This site on a bacterial multi-ubiquitin domain-containing protein poses a problem of mixed chemistry. Its strands and loops place nonpolar side chains among arginines and aspartates, so a binder has to cover the greasy patches without stripping water from charges it cannot satisfy. Nothing here is measured: the structures and outcomes are all predictions.

The target sequence is: MKDKPTELRPSVAFTIDGRDYETRERRQPAADLLRLAGVDPALYDLGELRGQRPEPARYADDDVVQIHPGARFVTIRQNADVA

The starting design is a 63-residue minibinder: SAEKELEAILAAIGKVPIEEAIELHQRATQIDYNFTHSGRATKRAIRTYDQIRYIFIRFLAAQ

Predicted complex (target, then binder):
């Protein structure tokens, strides 16, 4: 039962801002996904496009995000509710 | 200038294929990062970037 941990840890593919990523760690803080995308978690929130909803669901930076295959994340500047 | 570059991106991002829109949005995000870390962000630049982001997110959602 040793020597087979990689068979039990498949990568999951997802996007942030339309760019492709993959990870073997399906549970991560939202701040880590923001840093992976190259933005400052102090200034950005992570969002997720879900179903037919027009607005992204938002995460707090220390929320643990469950990354499902094909998940579509976006980065949102924290003062972006002003048009 | 950086503000003029953001305006050019805003004008283009809704009119190009998704692969180009992703690149334009990434460039706009880099400009926003540079403004934030220099402390030189203007109200015009902040507003333009937010408009770019709004168009981009809706474009992604439609894919």
């Amino acid at each position: 039962m040793k020597d087979k941990p990689t068979e039990l840890r498949p990568s999951v593919a997802f996007t942030i801002d339309g760019r492709d990523y993959e990870t073997r760690e399906r549970r991560q803080p939202a701040a880590d996904l923001l840093r992976l995308a190259g933005v400052d978690p102090a200034l950005y929130d992570l969002g997720e496009l879900r179903g037919q909803r027009p607005e992204p669901a938002r995460y707090a930076d220390d929320d643990v995000v469950q990354i499902h295959p094909g998940a579509r994340f976006v980065t949102i500047r924290q003062n972006a509710d002003v048009a | 200038s950086a503000e003029k570059e953001l305006e050019a991106i805003l004008a283009a991002i809704g009119k190009v294929p998704i692969e180009e829109a992703i690149e334009l949005h990434q460039r706009a995000t880099q400009i926003d990062y540079n403004f934030t870390h220099s402390g030189r962000a203007t109200k015009r630049a902040i507003r333009t970037y937010d408009q770019i982001r709004y168009i981009f997110i809706r474009f992604l959602a439609a894919q």

The binder meets the target with its second and third helices. Residues belong to the binder unless marked as the target's, and each mutant is built on the best design so far.

The first mutant is Q26E, in helix 2, where Gln26 lies against target Arg19 and hydrogen bonds to it. The predicted binding call is a loss. Glu26 forms a salt bridge with that arginine, but an exposed ion pair may not repay the cost of partly desolvating a new charge. Farther along, Thr29 replaces Tyr49 in packing against target Tyr44.

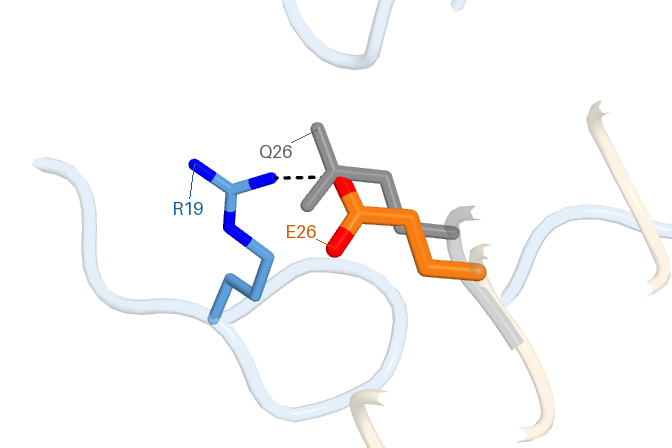
Q26E beside target Arg19, with the old side chain in gray, the new one in orange and the target's residues in blue. Here and below, any dashes link polar atoms that lie close in one sampled model; the text counts only contacts that most of the models share.

Next come H25Q and Y49L. His25 touches target Asp17, while Tyr49, in helix 3, rests on target Tyr44 and Arg77 and hydrogen bonds to the former. With both introduced, the computed verdict is little change, and neither is kept. Both new side chains lose steady contact, but Arg53 picks up a salt bridge to target Asp17 and hydrogen bonds to target Thr75, which may compensate.

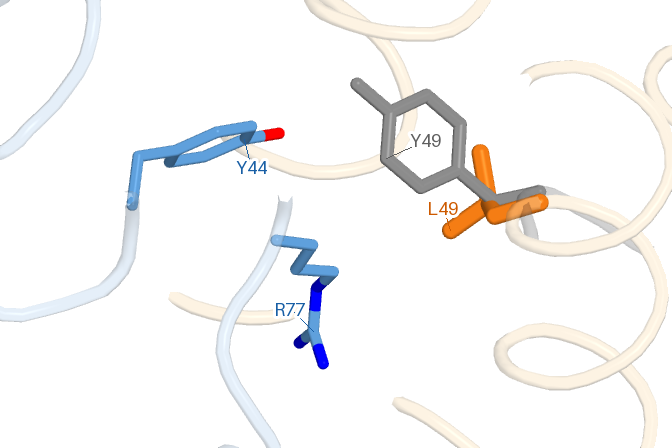
Y49L with target Tyr44 and Arg77.

F56N replaces a helix 3 ring that lies against target Asp17. The prediction places it far below the best design so far. Asn56 only grazes the aspartate, and Ile57 and Ala61 come away from target Pro56 and Leu49, respectively. The ring's nonpolar bulk probably helps seat this whole end of the helix.

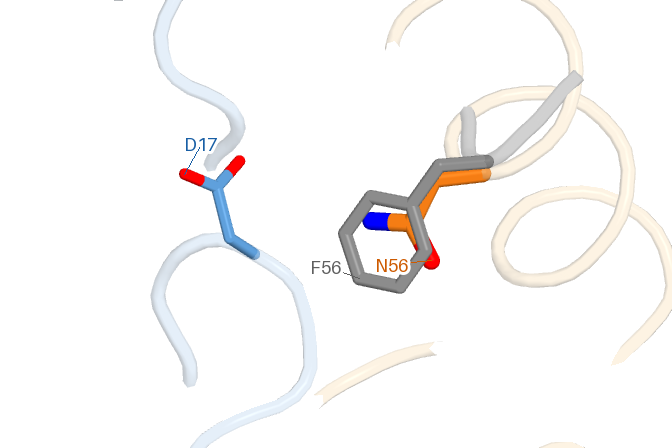
F56N with target Asp17.

Another mutant changes the same ring, combining F56R with D32Y. Asp32, in helix 2, hydrogen bonds to target Tyr44 and forms a salt bridge with target Arg77. Under these edits the modelled interface becomes much weaker. The binder cannot be placed reliably, so there are no new contacts to interpret, though the previous mutant makes loss of Phe56 a likely contributor.

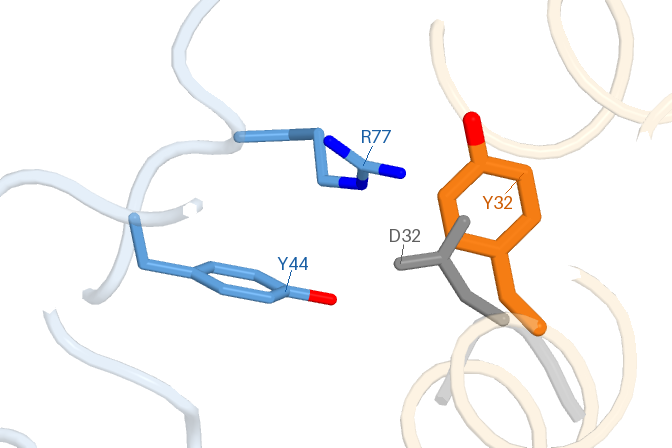
D32Y laid onto the earlier design's pose, with target Tyr44 and Arg77.

Q26W and T36Y put aromatics on helix 2, where Gln26 meets target Arg19 and Thr36 touches target Leu43 and hydrogen bonds to target Arg77. Predicted affinity is similar, and the starting design stays. The rings lie against target Arg19 and Leu43 without the old hydrogen bonds, and Tyr49 leaves target Tyr44. Fresh packing by Thr29, Tyr33 and Leu60 may balance those losses.

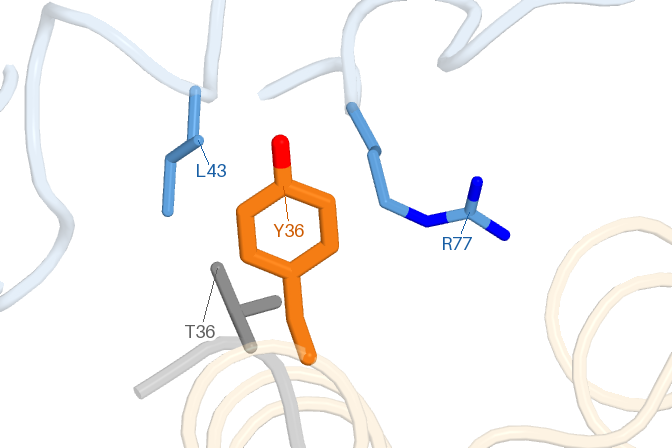
T36Y with target Leu43 and Arg77.

D50I changes a helix 3 aspartate that has no lasting partner on the target. The binder bearing it is expected to engage less tightly. Ile50 merely brushes target Asn79, so the contacts explain little. Perhaps a useful negative charge near target Arg77 has been exchanged for a poorly buried nonpolar group.

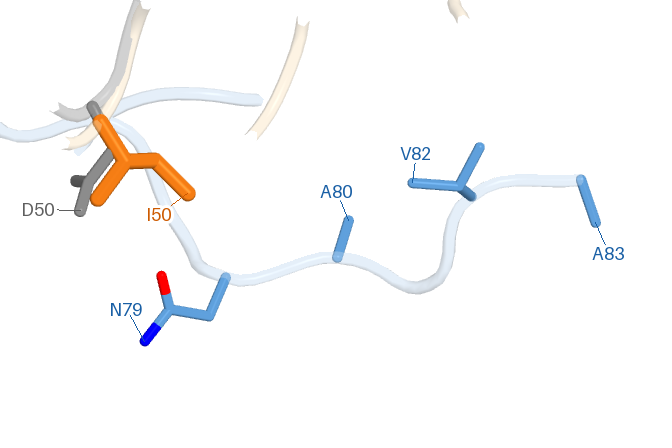
D50I with target Asn79, Ala80, Val82 and Ala83.

I57V and L60F sit toward the end of helix 3. Ile57 covers target Pro56 and Val74, while Leu60 lies on target Asp17 and Gly18 and has a backbone hydrogen bond with target Arg72. The computed call is a large loss. Val57 no longer reaches the proline, and Phe60 keeps the hydrogen bond but trades target Asp17 for packing on target Leu49 and Arg72. Both edits remain nonpolar, which suggests that shape matters here.

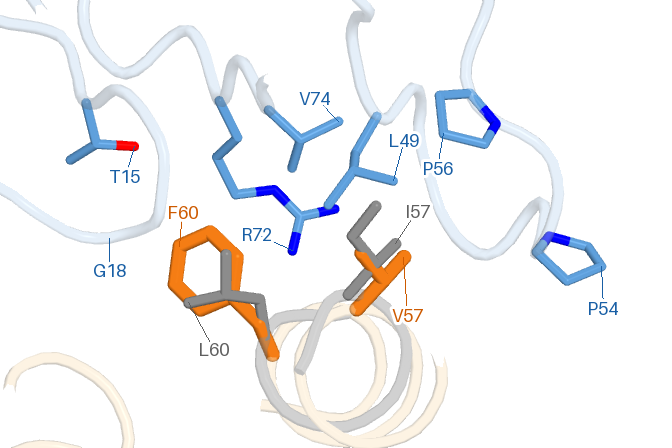
I57V and L60F with target Gly18, Leu49, Pro56, Arg72 and Val74.

D32E lengthens the acid that links target Tyr44 and Arg77, and A61S adds a hydroxyl where Ala61 touches target Leu49. If both are introduced, binding is predicted to be severely impaired. Glu32 keeps the aspartate's interactions, but Ser61 makes only glancing contact, and Tyr49, Arg53 and Ile57 each lose some packing. Either the longer acid or the hydroxyl beside a leucine could be unseating helix 3.

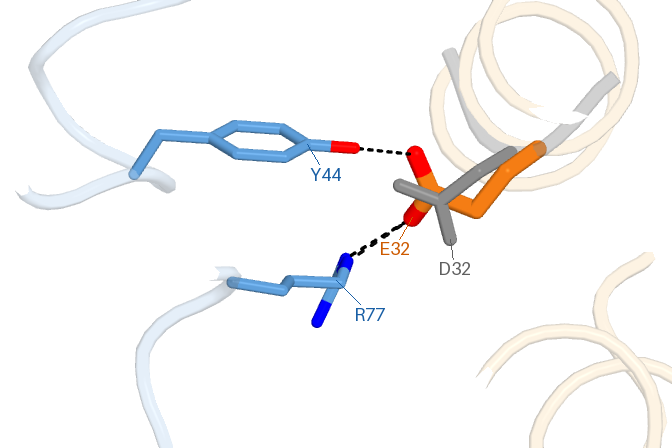
D32E with target Tyr44 and Arg77.

I22H and R53I alter both contact helices, where Ile22 rests on target Gly18 and Arg19, and Arg53 on target Ile76. The calculation ranks the pair far below the best design so far. His22 keeps the same neighbours, whereas Ile53 has no steady partner. Thr36 and Tyr49 lose their hydrogen bonds to the target, which apparently outweighs new contacts such as a salt bridge from Asp50 to target Arg77.

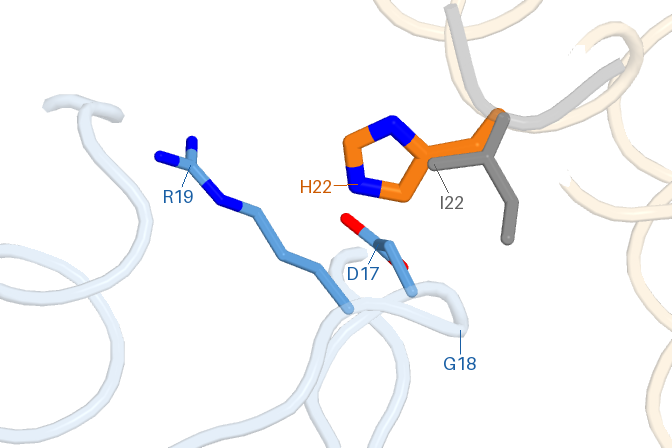
I22H with target Asp17, Gly18 and Arg19.

T36V removes the hydroxyl that bonds to target Arg77, and D50W replaces the unpartnered aspartate. Under this pair the interface is predicted to weaken. Val36 still touches target Leu43, and Trp50 reaches target Asn79. The missing hydrogen bond may matter, but the T36Y mutant tolerates its absence, and the result with D50I casts suspicion on position 50.

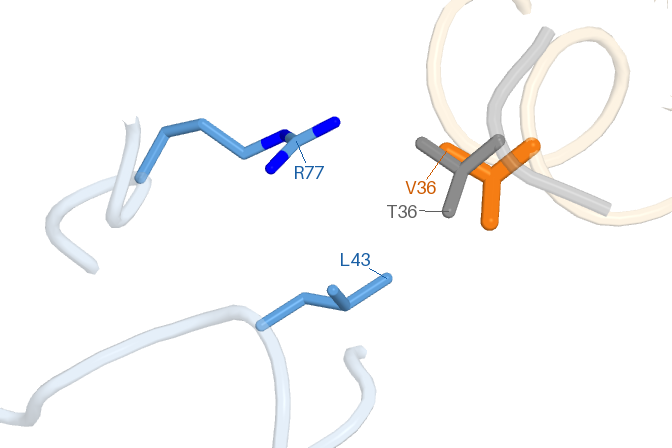
T36V with target Leu43 and Arg77.

Y33M, in helix 2, and T42S, in the following loop, change two residues that make no consistent contact with the target. Predicted affinity is higher, and both edits are carried forward. Met33 settles against target Val39, Asp40 and Tyr44. Thr29 also meets target Tyr44 and His37 hydrogen bonds to target Asp40, although Tyr49 loses its hydrogen bond. Flexible methionine plausibly fits where a rigid ring cannot. Ser42 stays off the target, but an effect through the loop cannot be excluded.

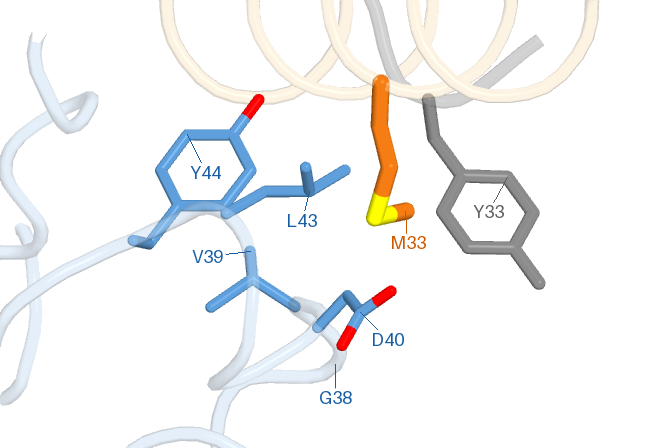
Y33M with target Gly38, Val39, Asp40, Leu43 and Tyr44.

On this new background, Q26A trims the glutamine bonded to target Arg19, and Y49F takes the hydroxyl off the ring lying on target Tyr44 and Arg77. This binder is expected to engage about as tightly as the best design so far, and is not kept. Ala26 scarcely reaches its arginine, while Phe49 preserves the packing. Neither the amide nor the hydroxyl seems essential.

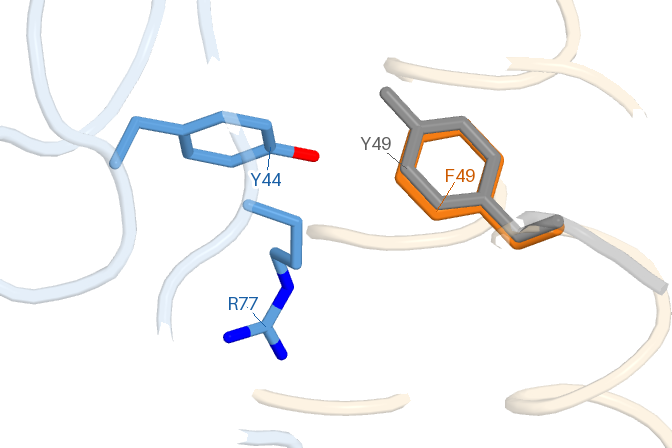
Y49F with target Tyr44 and Arg77.

D32L and H37K replace the acid bonded to target Tyr44 and Arg77 and the histidine lying on target Asp40 and Leu43. The modelled call is essentially no change, so the design stays as it is. Leu32 only skims the old partners, and Lys37 finds none. Asp50, however, now forms a salt bridge with target Arg77 and may stand in for Asp32.

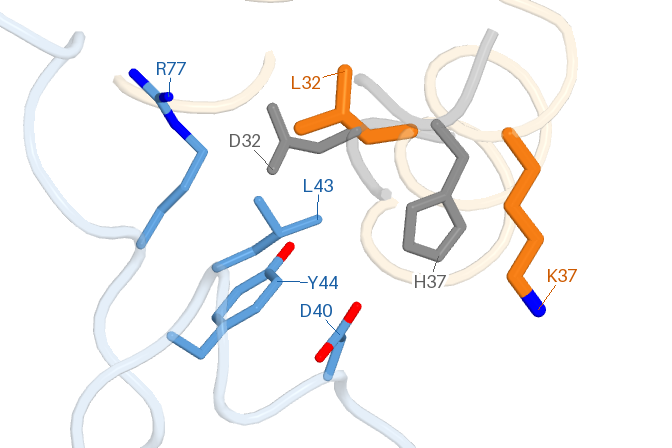
D32L and H37K with target Asp40, Leu43, Tyr44 and Arg77.

H37A removes that same histidine, while I22L reshapes the side chain on target Gly18 and Arg19. With these introduced, the predicted verdict is impairment. Ala37 falls out of contact, and Leu22 keeps only the glycine. Target Arg19 also loses packing from Gln26 and a salt bridge from Glu23, and Met33 leaves target Asp40. Both ends of helix 2 seem to loosen, so neither edit can take the blame alone.

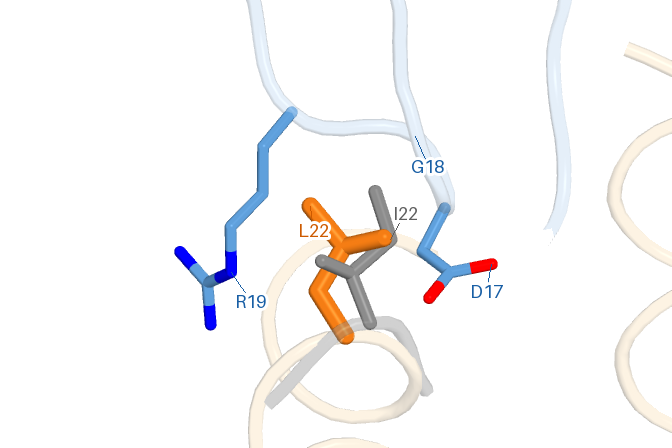
I22L with target Asp17, Gly18 and Arg19.

M33Y restores tyrosine where methionine touches target Val39, Asp40 and Tyr44, and Y49W enlarges the ring on target Tyr44 and Arg77. The prediction puts this mutant far below the best design so far. Trp49 keeps both partners, but Tyr33 disengages and Thr29 leaves target Tyr44. This supports a role for Met33, though the bulk of tryptophan may also cost something.

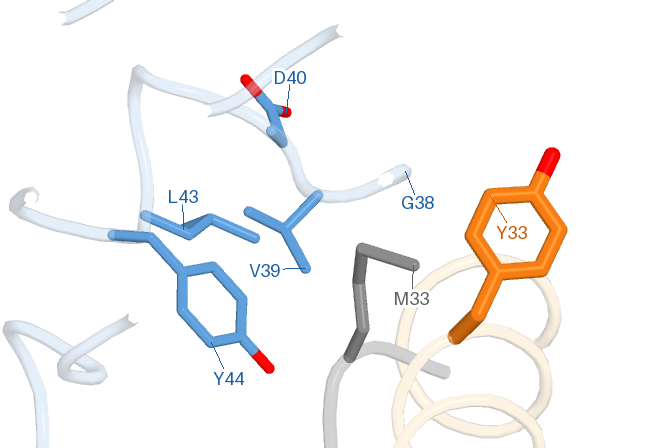
M33Y with target Gly38, Val39, Asp40, Leu43 and Tyr44.

E23W and F56R replace the glutamate paired with target Arg19 and the ring on target Asp17. Under these edits the computed interface becomes far weaker, and no dependable binding geometry emerges. Arginine beside an aspartate looks attractive on paper, yet both mutants carrying F56R behave this way, suggesting that the position needs nonpolar packing more than a complementary charge.

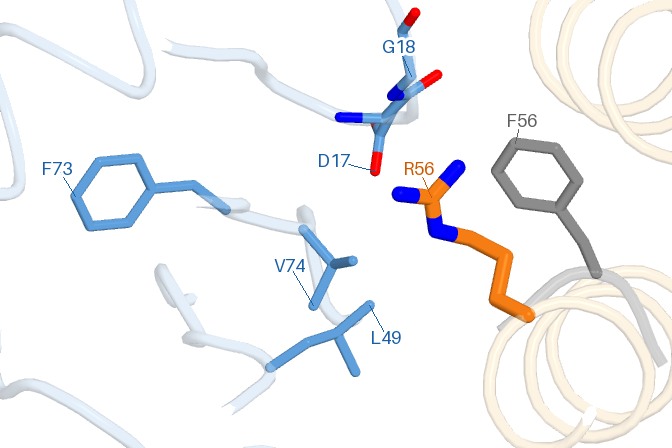
F56R laid onto the earlier design's pose, with target Asp17, Gly18, Leu49, Phe73 and Val74.

R53P and I57V change helix 3 residues that at this point touch target Ile76 and Pro56, respectively. Expected affinity is lower. Pro53 makes no steady contact, while Val57 reaches both target Pro56 and Val74. Proline is the likelier cause, since it lacks the backbone NH that a helix uses for hydrogen bonding.

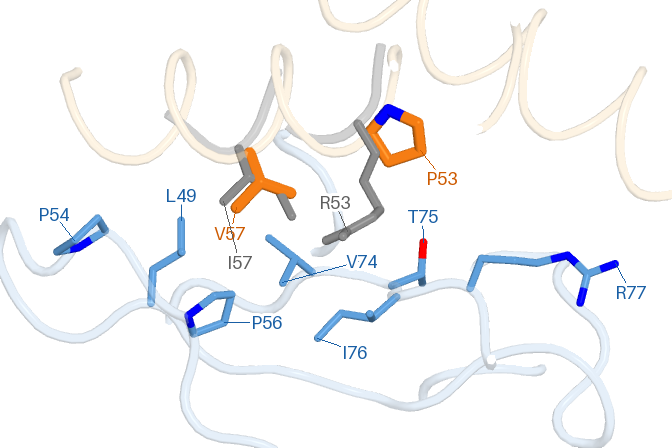
R53P and I57V with target Pro56, Val74, Thr75 and Ile76.

F35L and F59R replace phenylalanines in helices 2 and 3, neither in regular contact with the target. The binder bearing them is predicted to engage more tightly, and both are carried forward. Leu35 and Arg59 also stay off the target, so the contacts do not explain the gain. An effect on helix packing or overall charge is possible.

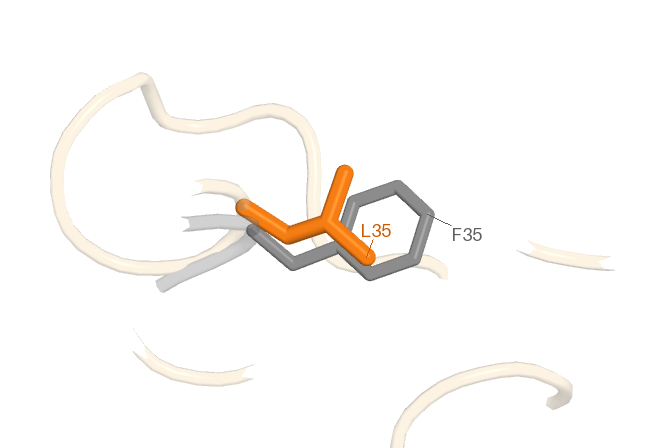
F35L, with no target residue close enough to be drawn.

R53S shortens the arginine that leans on target Ile76. The predicted binding call is a gain, and the edit is kept. Ser53 only brushes target Thr75, but Ile46 now packs against target Arg77 and Met33 adds a backbone hydrogen bond with target Tyr44. Removing a long cation near target Arg77 may let the binder settle closer. Isoleucine and proline remove it too, but each comes with a second edit, and neither offers serine's small polar side chain.

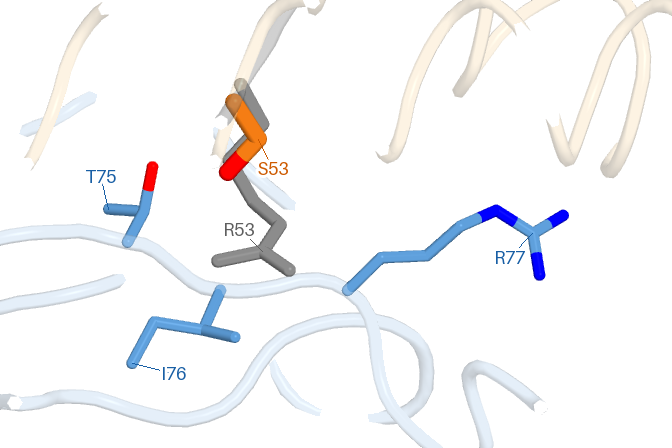
R53S with target Thr75, Ile76 and Arg77.

The best design overall carries Y33M, F35L, T42S, R53S and F59R, and is predicted to bind far better than the start: SAEKELEAILAAIGKVPIEEAIELHQRATQIDMNLTHSGRASKRAIRTYDQISYIFIRRLAAQ

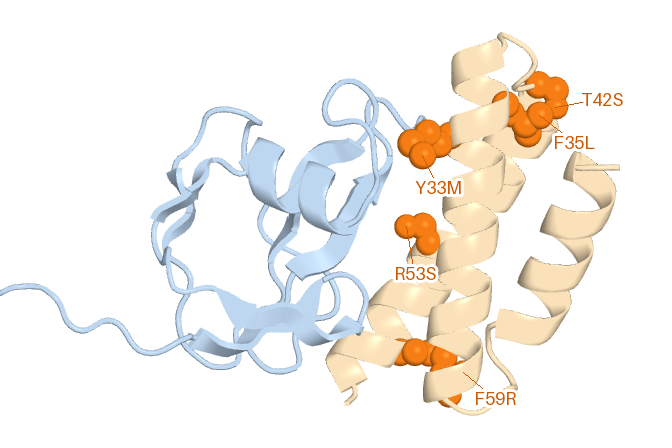
The final complex, with the target in pale blue, the binder in pale orange and the side chains that differ from the start as orange spheres.

On helix 3, the predictions favor a closely fitted nonpolar face. Phe56 against target Asp17 is the clearest preference. Paired edits also support keeping Ile57 on target Pro56 and Val74, Leu60 on target Asp17 and Gly18, and Ala61 on target Leu49. Position 53 does best with a small polar serine, and position 49 accepts tyrosine or phenylalanine against target Tyr44 and Arg77.

On helix 2, they favor a flexible methionine at 33 against target Val39, Asp40 and Tyr44, and probably isoleucine at 22 over target Gly18 and Arg19. Target Arg77 appears to want an acid, supplied by Asp32 or possibly Asp50, while the hydrogen bonds from positions 26, 36 and 37 look more negotiable. The predictions argue against a polar or charged residue at 56, a bulky nonpolar one at 50, glutamate at 26 and, more tentatively, proline within helix 3.